# Fitting an antibody to an acidic helical surface

A surface rich in glutamate and aspartate poses a chemical problem. Carboxylates are comfortable in water, so a binder that covers them must offer hydrogen bonds or opposite charges in return. This site, on the Clostridium UPF0122 protein HMPREF1092_00999, mixes those acids with hydrophobic side chains and an arginine, mostly on helices.

The target sequence, possibly one domain of the protein: MEDRVEVSLLMDCYSPLLTEKQRNIMEMYYNEDLSLAEIAEINKTSRQAIHDVIKRCSKQLLAYENKLNLLQKSLNREEKIISILDDLKKKYSINTEEYDMLKEELEDL

The starting antibody Fv: VH: EVKLVESGGGLVAPGGSLKLSCAASGFDSEFGFESWVRQTPEKRLEWVAYILKVVNSTYYPDTVKGRFTISRDNAKNTLYLQMSSLKSEDTAIYYCIREGQNADYWGQGTTLTVSS VL: DVLMTQTPLSLPVSLGDQASISCRSSQTLVDKRGRNLLEWYLQKPGQSPKLLIYRASNRASGVPDRFSGSGSGTDFTLKISRVEAEDLGVYYCFQLYRNPLTFGGGTKLEIK

The two are predicted to dock like this:
Amino acid sequence: MEDRVEVSLLMDCYSPLLTEKQRNIMEMYYNEDLSLAEIAEINKTSRQAIHDVIKRCSKQLLAYENKLNLLQKSLNREEKIISILDDLKKKYSINTEEYDMLKEELEDL
Amino acid sequence: EVKLVESGGGLVAPGGSLKLSCAASGFDSEFGFESWVRQTPEKRLEWVAYILKVVNSTYYPDTVKGRFTISRDNAKNTLYLQMSSLKSEDTAIYYCIREGQNADYWGQGTTLTVSS
Amino acid sequence: DVLMTQTPLSLPVSLGDQASISCRSSQTLVDKRGRNLLEWYLQKPGQSPKLLIYRASNRASGVPDRFSGSGSGTDFTLKISRVEAEDLGVYYCFQLYRNPLTFGGGTKLEIK
């Protein structure tokens, strides 16, 4: 069974590249914890068909990350933002509220 | 079916090194959030490292950063924790953890004691 | 670092009582997608910790429905509607939103 943390992170980056049906099935399986049988019943299809969709979507997410590196870049950017802000806080005595505000504004970019 | 087995714990002098292993079976995922968590003699739980399998990104708290390295061997389905410059504060039971869809899997733990 | 504060530290109960455990974080645990990245764990005597609740309110596989998680942002609660003997042990909250990942100090659920 796939790890809910990393798949969720990849879905955050790449879900717009999936069809609405694919996205809904992945959400039901990974975020709502529905069984293959439950998802199959909702979609009026077989458990095997749902399993095949999930496997195909998972491989698509891997292929997108291998080509685009959006998740890797996002994680690296967040780490660098934290490092820079920690250095500035140390040098200029920025308080916690200012630190948190700057971090959120920088992560929104 | 799903099983995690830690090994490599023991008694080490301060400043020493040790490598923990966590062999996994029953996992077939291309994705992974895998961690080492330790429990101190005072029963506090402390996260010490995680790795994301797809992006191969690793993270550490400042207490172990630069001294500990998490890694994995995908062919052996084995997670490692390389520890160096060990201190008495590192004395703990070390658990490997792998999170699944709606569950987690913990090993039984391996004990590291750092004492002169 | 995100400080995770649990109350109470010890919670004596009679079997069949309702139990409520609080966890507060020093920073919000809500991500930009609206998910609360907070987990609850139970460690029974002599065992490894086990996941009870993920994303603040989702029961892990095999967890009885007498366990429920609630809360958002910085204030989180675990409730047990009718305590059973197998529920005794130490409960930990855990945040996985911000590095470093941090646990609460634990709440021991024990018989009066």
């Amino acid at each position: 069974m796939e790890d809910r943390v990393e798949v969720s992170l990849l879905m955050d980056c790449y879900s717009p590249l999936l069809t609405e049906k694919q996205r809904n099935i992945m959400e039901m399986y990974y975020n709502e914890d529905l069984s293959l049988a439950e998802i199959a019943e909702i979609n009026k299809t077989s458990r095997q068909a749902i399993h095949d969709v999930i496997k195909r979507c998972s491989k698509q997410l891997l292929a997108y990350e291998n080509k685009l590196n959006l998740l890797q870049k996002s994680l690296n950017r967040e780490e660098k933002i934290i490092s820079i802000l920690d250095d500035l806080k140390k040098k200029y005595s920025i308080n916690t509220e200012e630190y948190d505000m700057l971090k959120e504004e920088l992560e929104d970019l | 079916e799903v099983k995690l087995v830690e090994s490599g714990g023991g008694l080490v002098a301060p400043g020493g090194s040790l490598k923990l292993s966590c062999a996994a079976s029953g996992f077939d995922s291309e994705f992974g959030f895998e961690s080492w968590v330790r429990q101190t003699p005072e029963k506090r739980l402390e996260w010490v490292a995680y790795i994301l399998k797809v992006v191969n990104s690793t993270y550490y708290p400042d207490t172990v950063k630069g001294r500990f390295t998490i890694s994995r061997d995908n062919a052996k389905n084995t997670l490692y924790l390389q520890m160096s410059s060990l201190k008495s504060e590192d004395t703990a039971i070390y658990y490997c953890i792998r999170e699944g869809q709606n569950a987690d899997y913990w090993g039984q733990g391996t004990t590291l004691t750092v004492s002169s | 670092d995100v400080l995770m504060t649990q109350t109470p530290l010890s919670l004596p109960v009679s079997l069949g009582d309702q139990a409520s455990i609080s966890c507060r974080s020093s920073q919000t645990l809500v991500d930009k997608r609206g998910r609360n990245l907070l987990e609850w764990y139970l460690q029974k005597p002599g065992q490894s910790p086990k996941l009870l609740i993920y994303r603040a309110s989702n029961r892990a596989s095999g967890v009885p429905d007498r366990f429920s998680g609630s809360g958002s942002g910085t204030d989180f609660t675990l409730k047990i509607s009718r305590v059973e003997a197998e529920d005794l042990g130490v409960y930990y909250c855990f945040q996985l939103y911000r590095n470093p990942l941090t646990f609460g100090g634990g709440t021991k659920l024990e018989i009066k």

All structures and binding outcomes here are computed predictions, with nothing measured experimentally. Antibody residues are labelled VH or VL and numbered sequentially along each chain; unlabelled residues belong to the target. Each round edits the best design so far, the incumbent, and is judged against it.

## Round 1: VL Tyr54His

VL Tyr54His is expected to help, and the variant becomes the incumbent. At this framework position, histidine lies against the target's Arg4 and Asp33 and hydrogen-bonds to Asp33, just as tyrosine does. Nearby, VL Asn58 gains a hydrogen bond to the Asn31 backbone, which may account for the benefit.

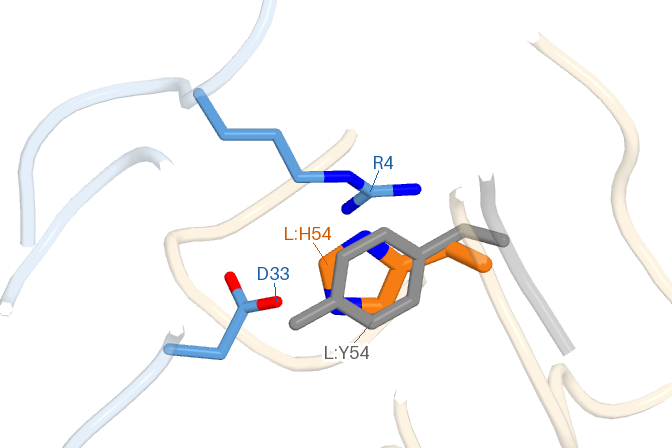
VL Tyr54His beside Arg4 and Asp33, with the old side chain gray, the new one orange and target residues blue. These views use one predicted model apiece and draw its polar contacts as dashes; the discussion ignores those that don't recur across predictions.

## Round 2: VH Asp104Asn

Little change is predicted from VH Asp104Asn, so the incumbent stays. Neither the acid nor the amide makes a steady target contact from this CDR-H3 position. Elsewhere, VH Glu99 loses its packing against Arg4, and VL Asn58 its bond to Asn31.

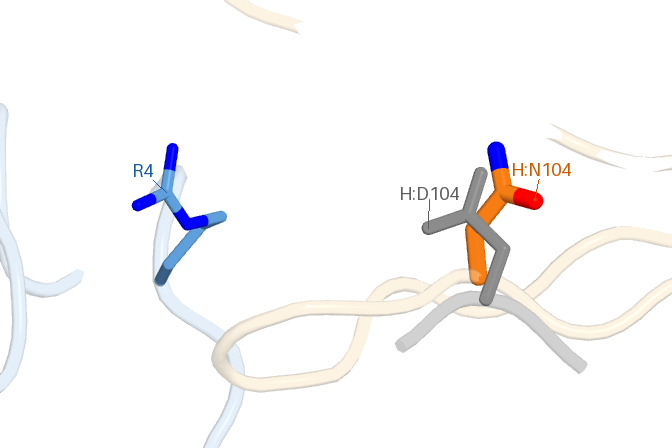
VH Asp104Asn with the target's Arg4.

## Round 3: VH Ser57Arg/Glu99Tyr

Together, VH Ser57Arg/Glu99Tyr are expected to help, and both carry forward. In CDR-H2, serine offers only a hydrogen bond to Gln72. Arginine keeps that bond, lies along Gln72 and Leu75, hydrogen-bonds to Asn76 and forms a salt bridge with Glu79. Its long stem and charged tip seem well matched to this helix.

In CDR-H3, tyrosine gives up glutamate's salt bridge with Arg4 and only grazes Asp3 and Arg4, though it also removes a negative charge near Asp3. Either edit could contribute to the gain.

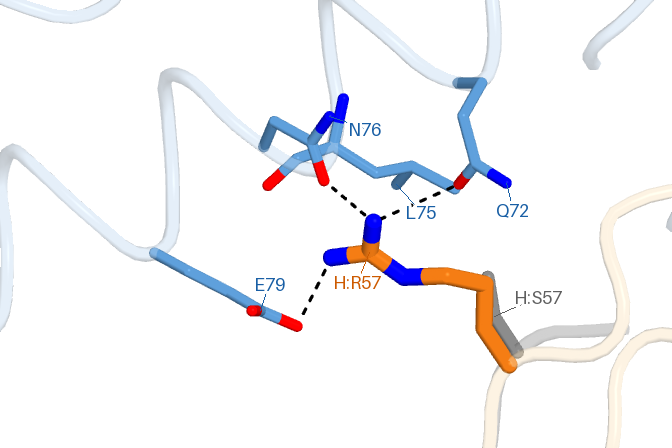
VH Ser57Arg with the target's Gln72, Leu75, Asn76 and Glu79.

## Round 4: VH Asp28Trp/Gln101His

VH Asp28Trp/Gln101His leaves predicted binding about level and is not kept. In CDR-H1, tryptophan stays on the fringe of the interface, like the aspartate it replaces. In CDR-H3, histidine preserves glutamine's packing against Tyr29 and Tyr30 and its bond to the Tyr29 backbone, but drops the bond to the Leu34 backbone.

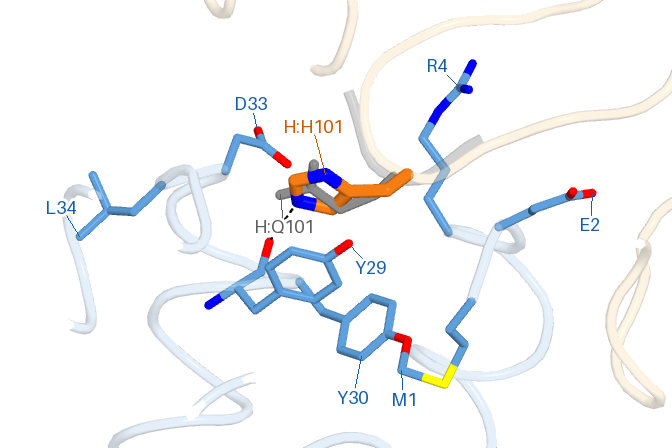
VH Gln101His among target residues including Tyr29, Tyr30 and Leu34.

## Round 5: VH Lys53Ala

VH Lys53Ala is expected to hurt badly, and the incumbent stands. This CDR-H2 lysine hydrogen-bonds to Glu6 through its backbone. The variant cannot be placed reliably on the target, and since alanine could make the same bond, the contacts do not explain the loss.

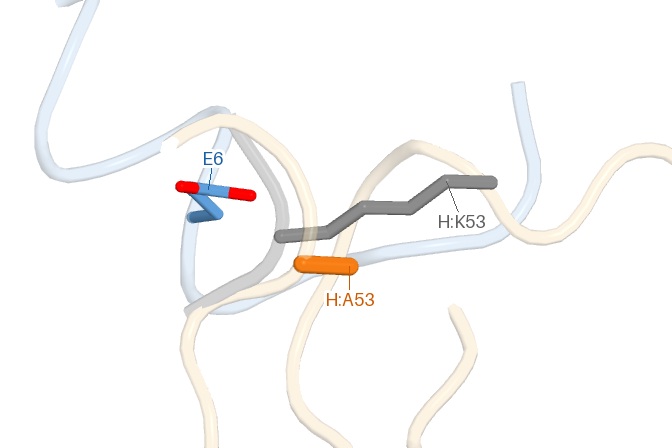
VH Lys53Ala near the target's Glu6, with the variant laid onto the earlier design's pose.

## Round 6: VH Gly32Leu/Tyr99Pro/Gly100Glu

The combination VH Gly32Leu/Tyr99Pro/Gly100Glu is expected to hurt and is dropped. Leucine loses the CDR-H1 glycine's backbone bond to Glu6. In CDR-H3, proline only brushes Arg4 and Val5, while glutamate still bonds to Arg4 but loses glycine's backbone-to-backbone pairing with it. The glycines may let these loops approach closely, although no edit is isolated here.

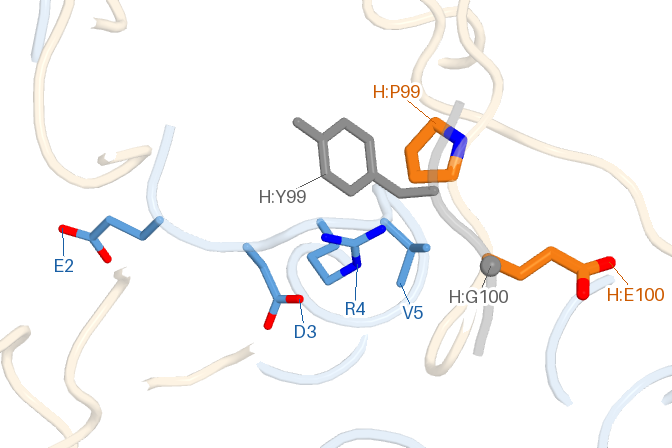
VH Tyr99Pro/Gly100Glu with the target's Glu2, Asp3, Arg4 and Val5.

## Round 7: VH Phe31Lys/Asn102Asp/Tyr105Asn

VH Phe31Lys/Asn102Asp/Tyr105Asn is expected to hurt severely, so none of it is kept. The CDR-H1 phenylalanine rests against Leu10 and Ser58; lysine instead meets Leu62 and forms a salt bridge with Glu2. In CDR-H3, VH Asp102 loses asparagine's packing against Asp33, perhaps through charge repulsion, and VH position 105 has no steady contact either way. The new salt bridge apparently cannot make up for the losses.

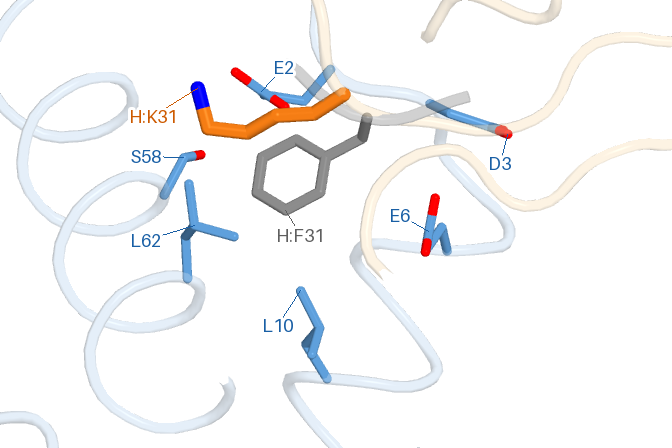
VH Phe31Lys with target residues including Glu2, Leu10, Ser58 and Leu62.

## Round 8: VH Ser29Gly/Tyr99Trp and VL Asn58Arg

No clear change is expected from VH Ser29Gly/Tyr99Trp with VL Asn58Arg, and the incumbent remains. Glycine removes a marginal CDR-H1 contact, while tryptophan settles against Arg4 and Val5. In CDR-L2, arginine trades asparagine's hydrogen bond and packing with Asp33 for a salt bridge, and bonds to the Asn31 backbone. VL Lys32 loses its bond to the Glu107 backbone, so gains and losses may cancel.

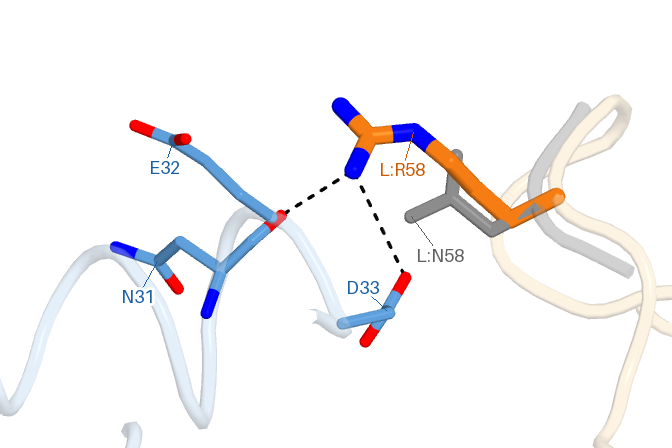
VL Asn58Arg with the target's Asn31, Glu32 and Asp33.

## Round 9: VH Val54Leu

VH Val54Leu is predicted to be neutral and is set aside. Both CDR-H2 residues bond to Glu6 through the backbone and touch Leu62 and Glu65, with leucine shifting some packing from Glu6 to Leu10. This patch seems to accept either aliphatic side chain.

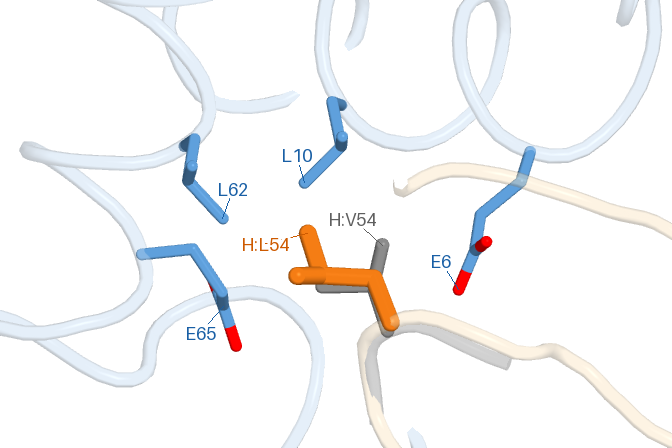
VH Val54Leu with the target's Glu6, Leu10, Leu62 and Glu65.

## Round 10: VL Arg55Leu

Predicted binding hardly moves with VL Arg55Leu, so arginine stays. Leucine still touches Asn31 from CDR-L2 but cannot make arginine's hydrogen bonds to Ser8 and Asn31. VL Arg35 and VL Asn58 pick up bonds to Asn31, which may compensate.

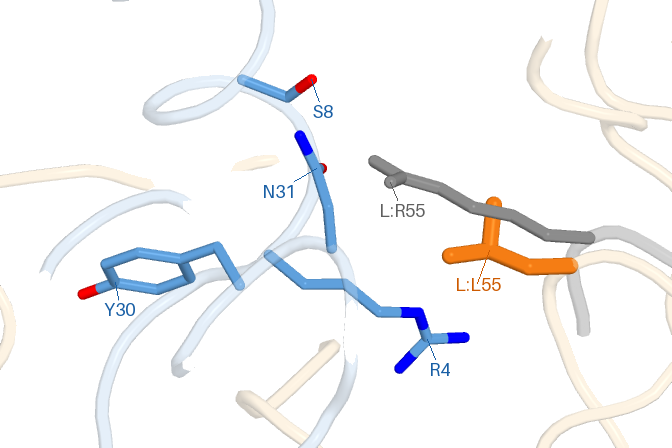
VL Arg55Leu with the target's Arg4, Ser8, Tyr30 and Asn31.

## Round 11: VH Ser29Arg/Phe33Gln

The CDR-H1 pair VH Ser29Arg/Phe33Gln is expected to hurt and is discarded. Arginine, like serine, only skims the target. Glutamine touches Met1 and Arg4 but loses phenylalanine's packing against Val5 and backbone bond to Asp3. Backbone bonds from VH Gly32 to Glu6 and VH Gly100 to Arg4 also go, suggesting a disturbance beyond the edited positions.

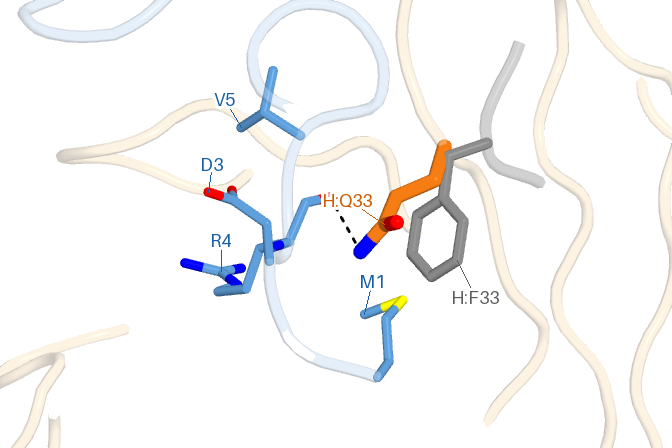
VH Phe33Gln with the target's Met1, Asp3, Arg4 and Val5.

## Round 12: VH Ser29Tyr/Gly100Gln

VH Ser29Tyr/Gly100Gln is expected to hurt, leaving the incumbent in place. The pose shifts, and the new tyrosine lies against the target's Tyr29, His51 and Ile54. Glutamine loses glycine's backbone bonds to Arg4, and CDR-H1 loses contacts with Asp3, Val5 and Glu6. As in round 6, there may be little room for a side chain at VH position 100, but neither round tests that alone.

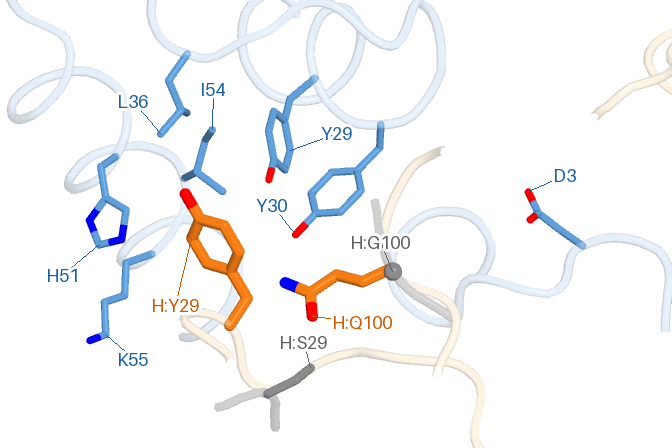
VH Ser29Tyr/Gly100Gln with target residues including Asp3, Tyr29, His51 and Ile54.

## Round 13: VH Glu30Asp

VH Glu30Asp is expected neither to help nor to hurt, and is not adopted. Both acids rest against Leu62 from CDR-H1, so glutamate's extra length seems unimportant.

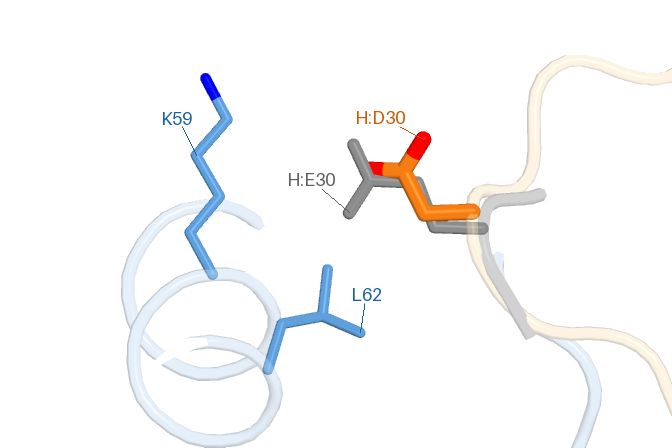
VH Glu30Asp with the target's Lys59 and Leu62.

## Round 14: VH Asp104Asn

On the present incumbent, VH Asp104Asn is expected to help, and it carries forward. Aspartate scarcely reaches Arg4, whereas asparagine hydrogen-bonds to it, and VH Tyr99 now packs against that arginine too. The same edit is neutral in round 2, before VH Ser57Arg/Glu99Tyr. Losing the VH Glu99 salt bridge may have freed Arg4 for a new partner.

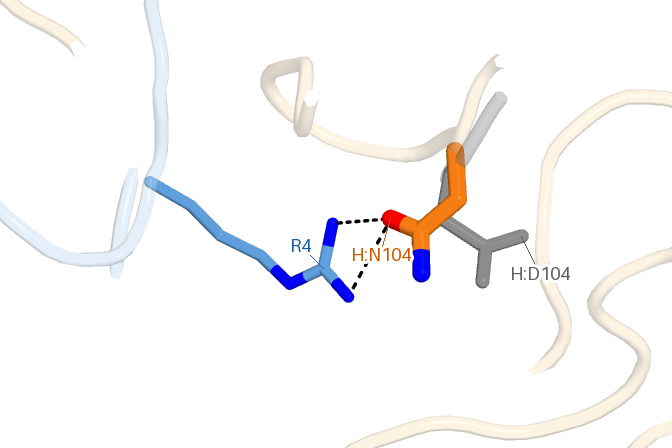
VH Asp104Asn beside the target's Arg4.

## Round 15: VH Lys53Ala/Ala103Thr and VL His54Tyr

Combining VH Lys53Ala/Ala103Thr with VL His54Tyr is expected to help, giving a new incumbent. VH Ala53 keeps the backbone bond to Glu6, and VH Thr103 in CDR-H3 keeps the one to Arg4. The restored VL Tyr54 loses histidine's hydrogen bond to Arg4 but adds packing against Asp33. Glu6 gains a backbone bond from VH Phe33 and loses one from VH Val55.

These small exchanges do not clearly explain the gain, and no single edit can claim it. Context evidently matters: the set reverses round 1 and includes the edit predicted to be so damaging in round 5.

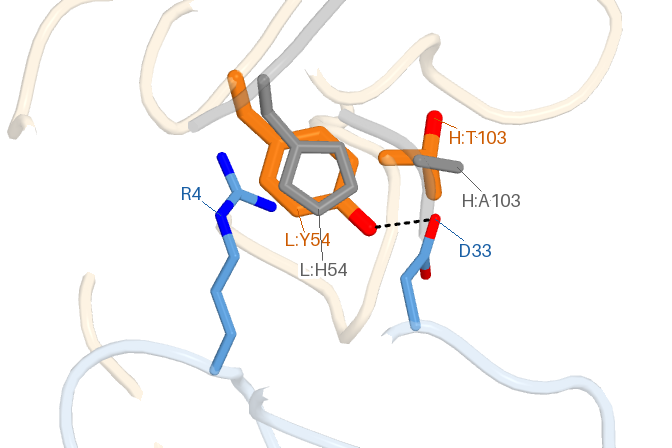
VL His54Tyr and VH Ala103Thr with the target's Arg4 and Asp33.

## Round 16: VH Leu52Pro

VH Leu52Pro is expected to hurt greatly and is rejected. Leucine sits against Leu9, whereas proline only grazes Asp3 and Glu6 in a different pose. Besides removing a hydrophobic contact, proline may distort the CDR-H2 backbone that bonds to Glu6.

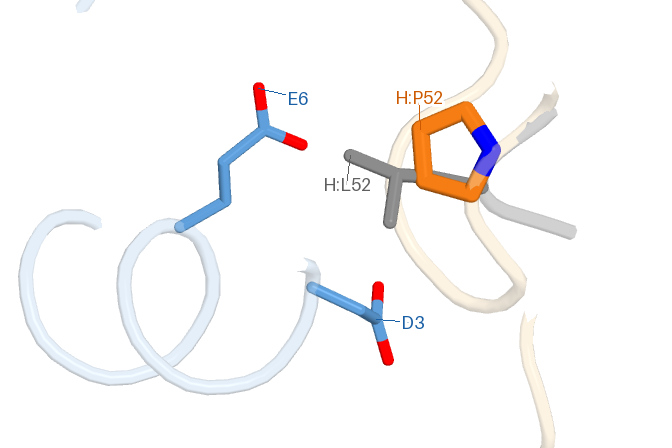
VH Leu52Pro near the target's Asp3 and Glu6, with the old binder laid onto the new pose.

## Round 17: VH Phe31Leu/Tyr99Leu

VH Phe31Leu/Tyr99Leu is expected to hurt sharply, and the incumbent holds. The phenylalanine spans Glu2, Glu6, Val7, Leu10, Ser58 and Leu62, while the tyrosine covers Arg4 and Val5. The variant docks differently, with VH Leu31 against His51, Ile54 and Lys55, and VH Leu99 against Glu2. Hydrophobicity alone seems unable to replace at least one of these rings.

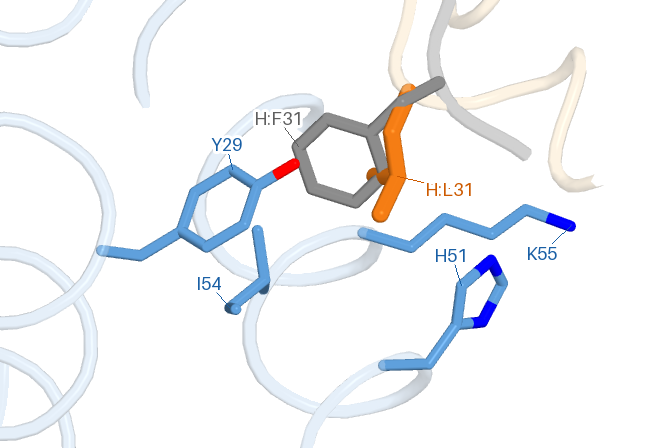
VH Phe31Leu near the target's Tyr29, His51, Ile54 and Lys55, with the old binder laid onto the new pose.

## Round 18: VH Phe33Val

On its own, VH Phe33Val is expected to hurt a great deal, so it is not kept. Phenylalanine lies against Val5 and Glu6 while its backbone bonds to Asp3 and Glu6; valine makes only glancing contact with them. VH Leu52 also loses its packing against Leu9. The ring probably helps seat both CDR-H1 and CDR-H2.

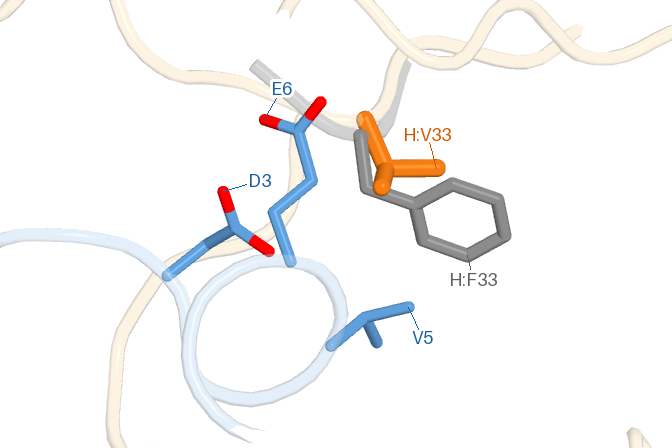
VH Phe33Val with the target's Asp3, Val5 and Glu6.

## The resulting design

The best design comes from round 15 and is predicted to bind far better than the start, with a confidently modelled interface. It carries VH Lys53Ala/Ser57Arg/Glu99Tyr/Ala103Thr/Asp104Asn and the original VL.

Its sequence: VH: EVKLVESGGGLVAPGGSLKLSCAASGFDSEFGFESWVRQTPEKRLEWVAYILAVVNRTYYPDTVKGRFTISRDNAKNTLYLQMSSLKSEDTAIYYCIRYGQNTNYWGQGTTLTVSS VL: DVLMTQTPLSLPVSLGDQASISCRSSQTLVDKRGRNLLEWYLQKPGQSPKLLIYRASNRASGVPDRFSGSGSGTDFTLKISRVEAEDLGVYYCFQLYRNPLTFGGGTKLEIK

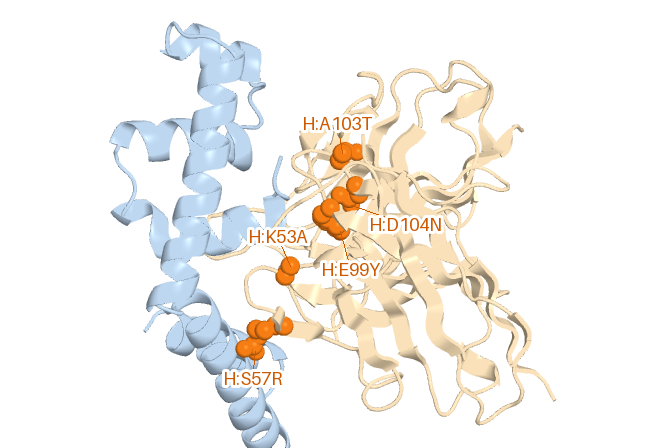
The final complex, with the target pale blue, the binder pale orange and side chains that differ from the start as orange spheres.

## What this target wants

The predictions favor aromatic and aliphatic packing around backbone hydrogen bonds. VH Phe31 covers the patch around Val7, Leu10 and Leu62, VH Phe33 meets Val5, and VH Leu52 meets Leu9, while the CDR-H1 and CDR-H2 backbones satisfy Glu6. Valine or leucine serves at VH position 54, and either acid at VH position 30.

Around Arg4, the favored arrangement has rings at VH position 99 and VL position 54, the backbones of VH Gly100 and VH Thr103, a neutral amide at VH Asn104 and a salt bridge from VL Glu39. Outlying acids are met by long, positive side chains: VH Arg57 for Glu79, VL Arg33 and VL Arg35 for Asp12, and VL Lys32 for Asp108.

The predictions most clearly disfavor valine at VH position 33 and proline at VH position 52. Combined edits also argue against replacing VH Phe31 or adding side chains at VH Gly32 and VH Gly100. New contacts are expected to pay only when that core stays seated, and an edit's value can change as the residues around it change.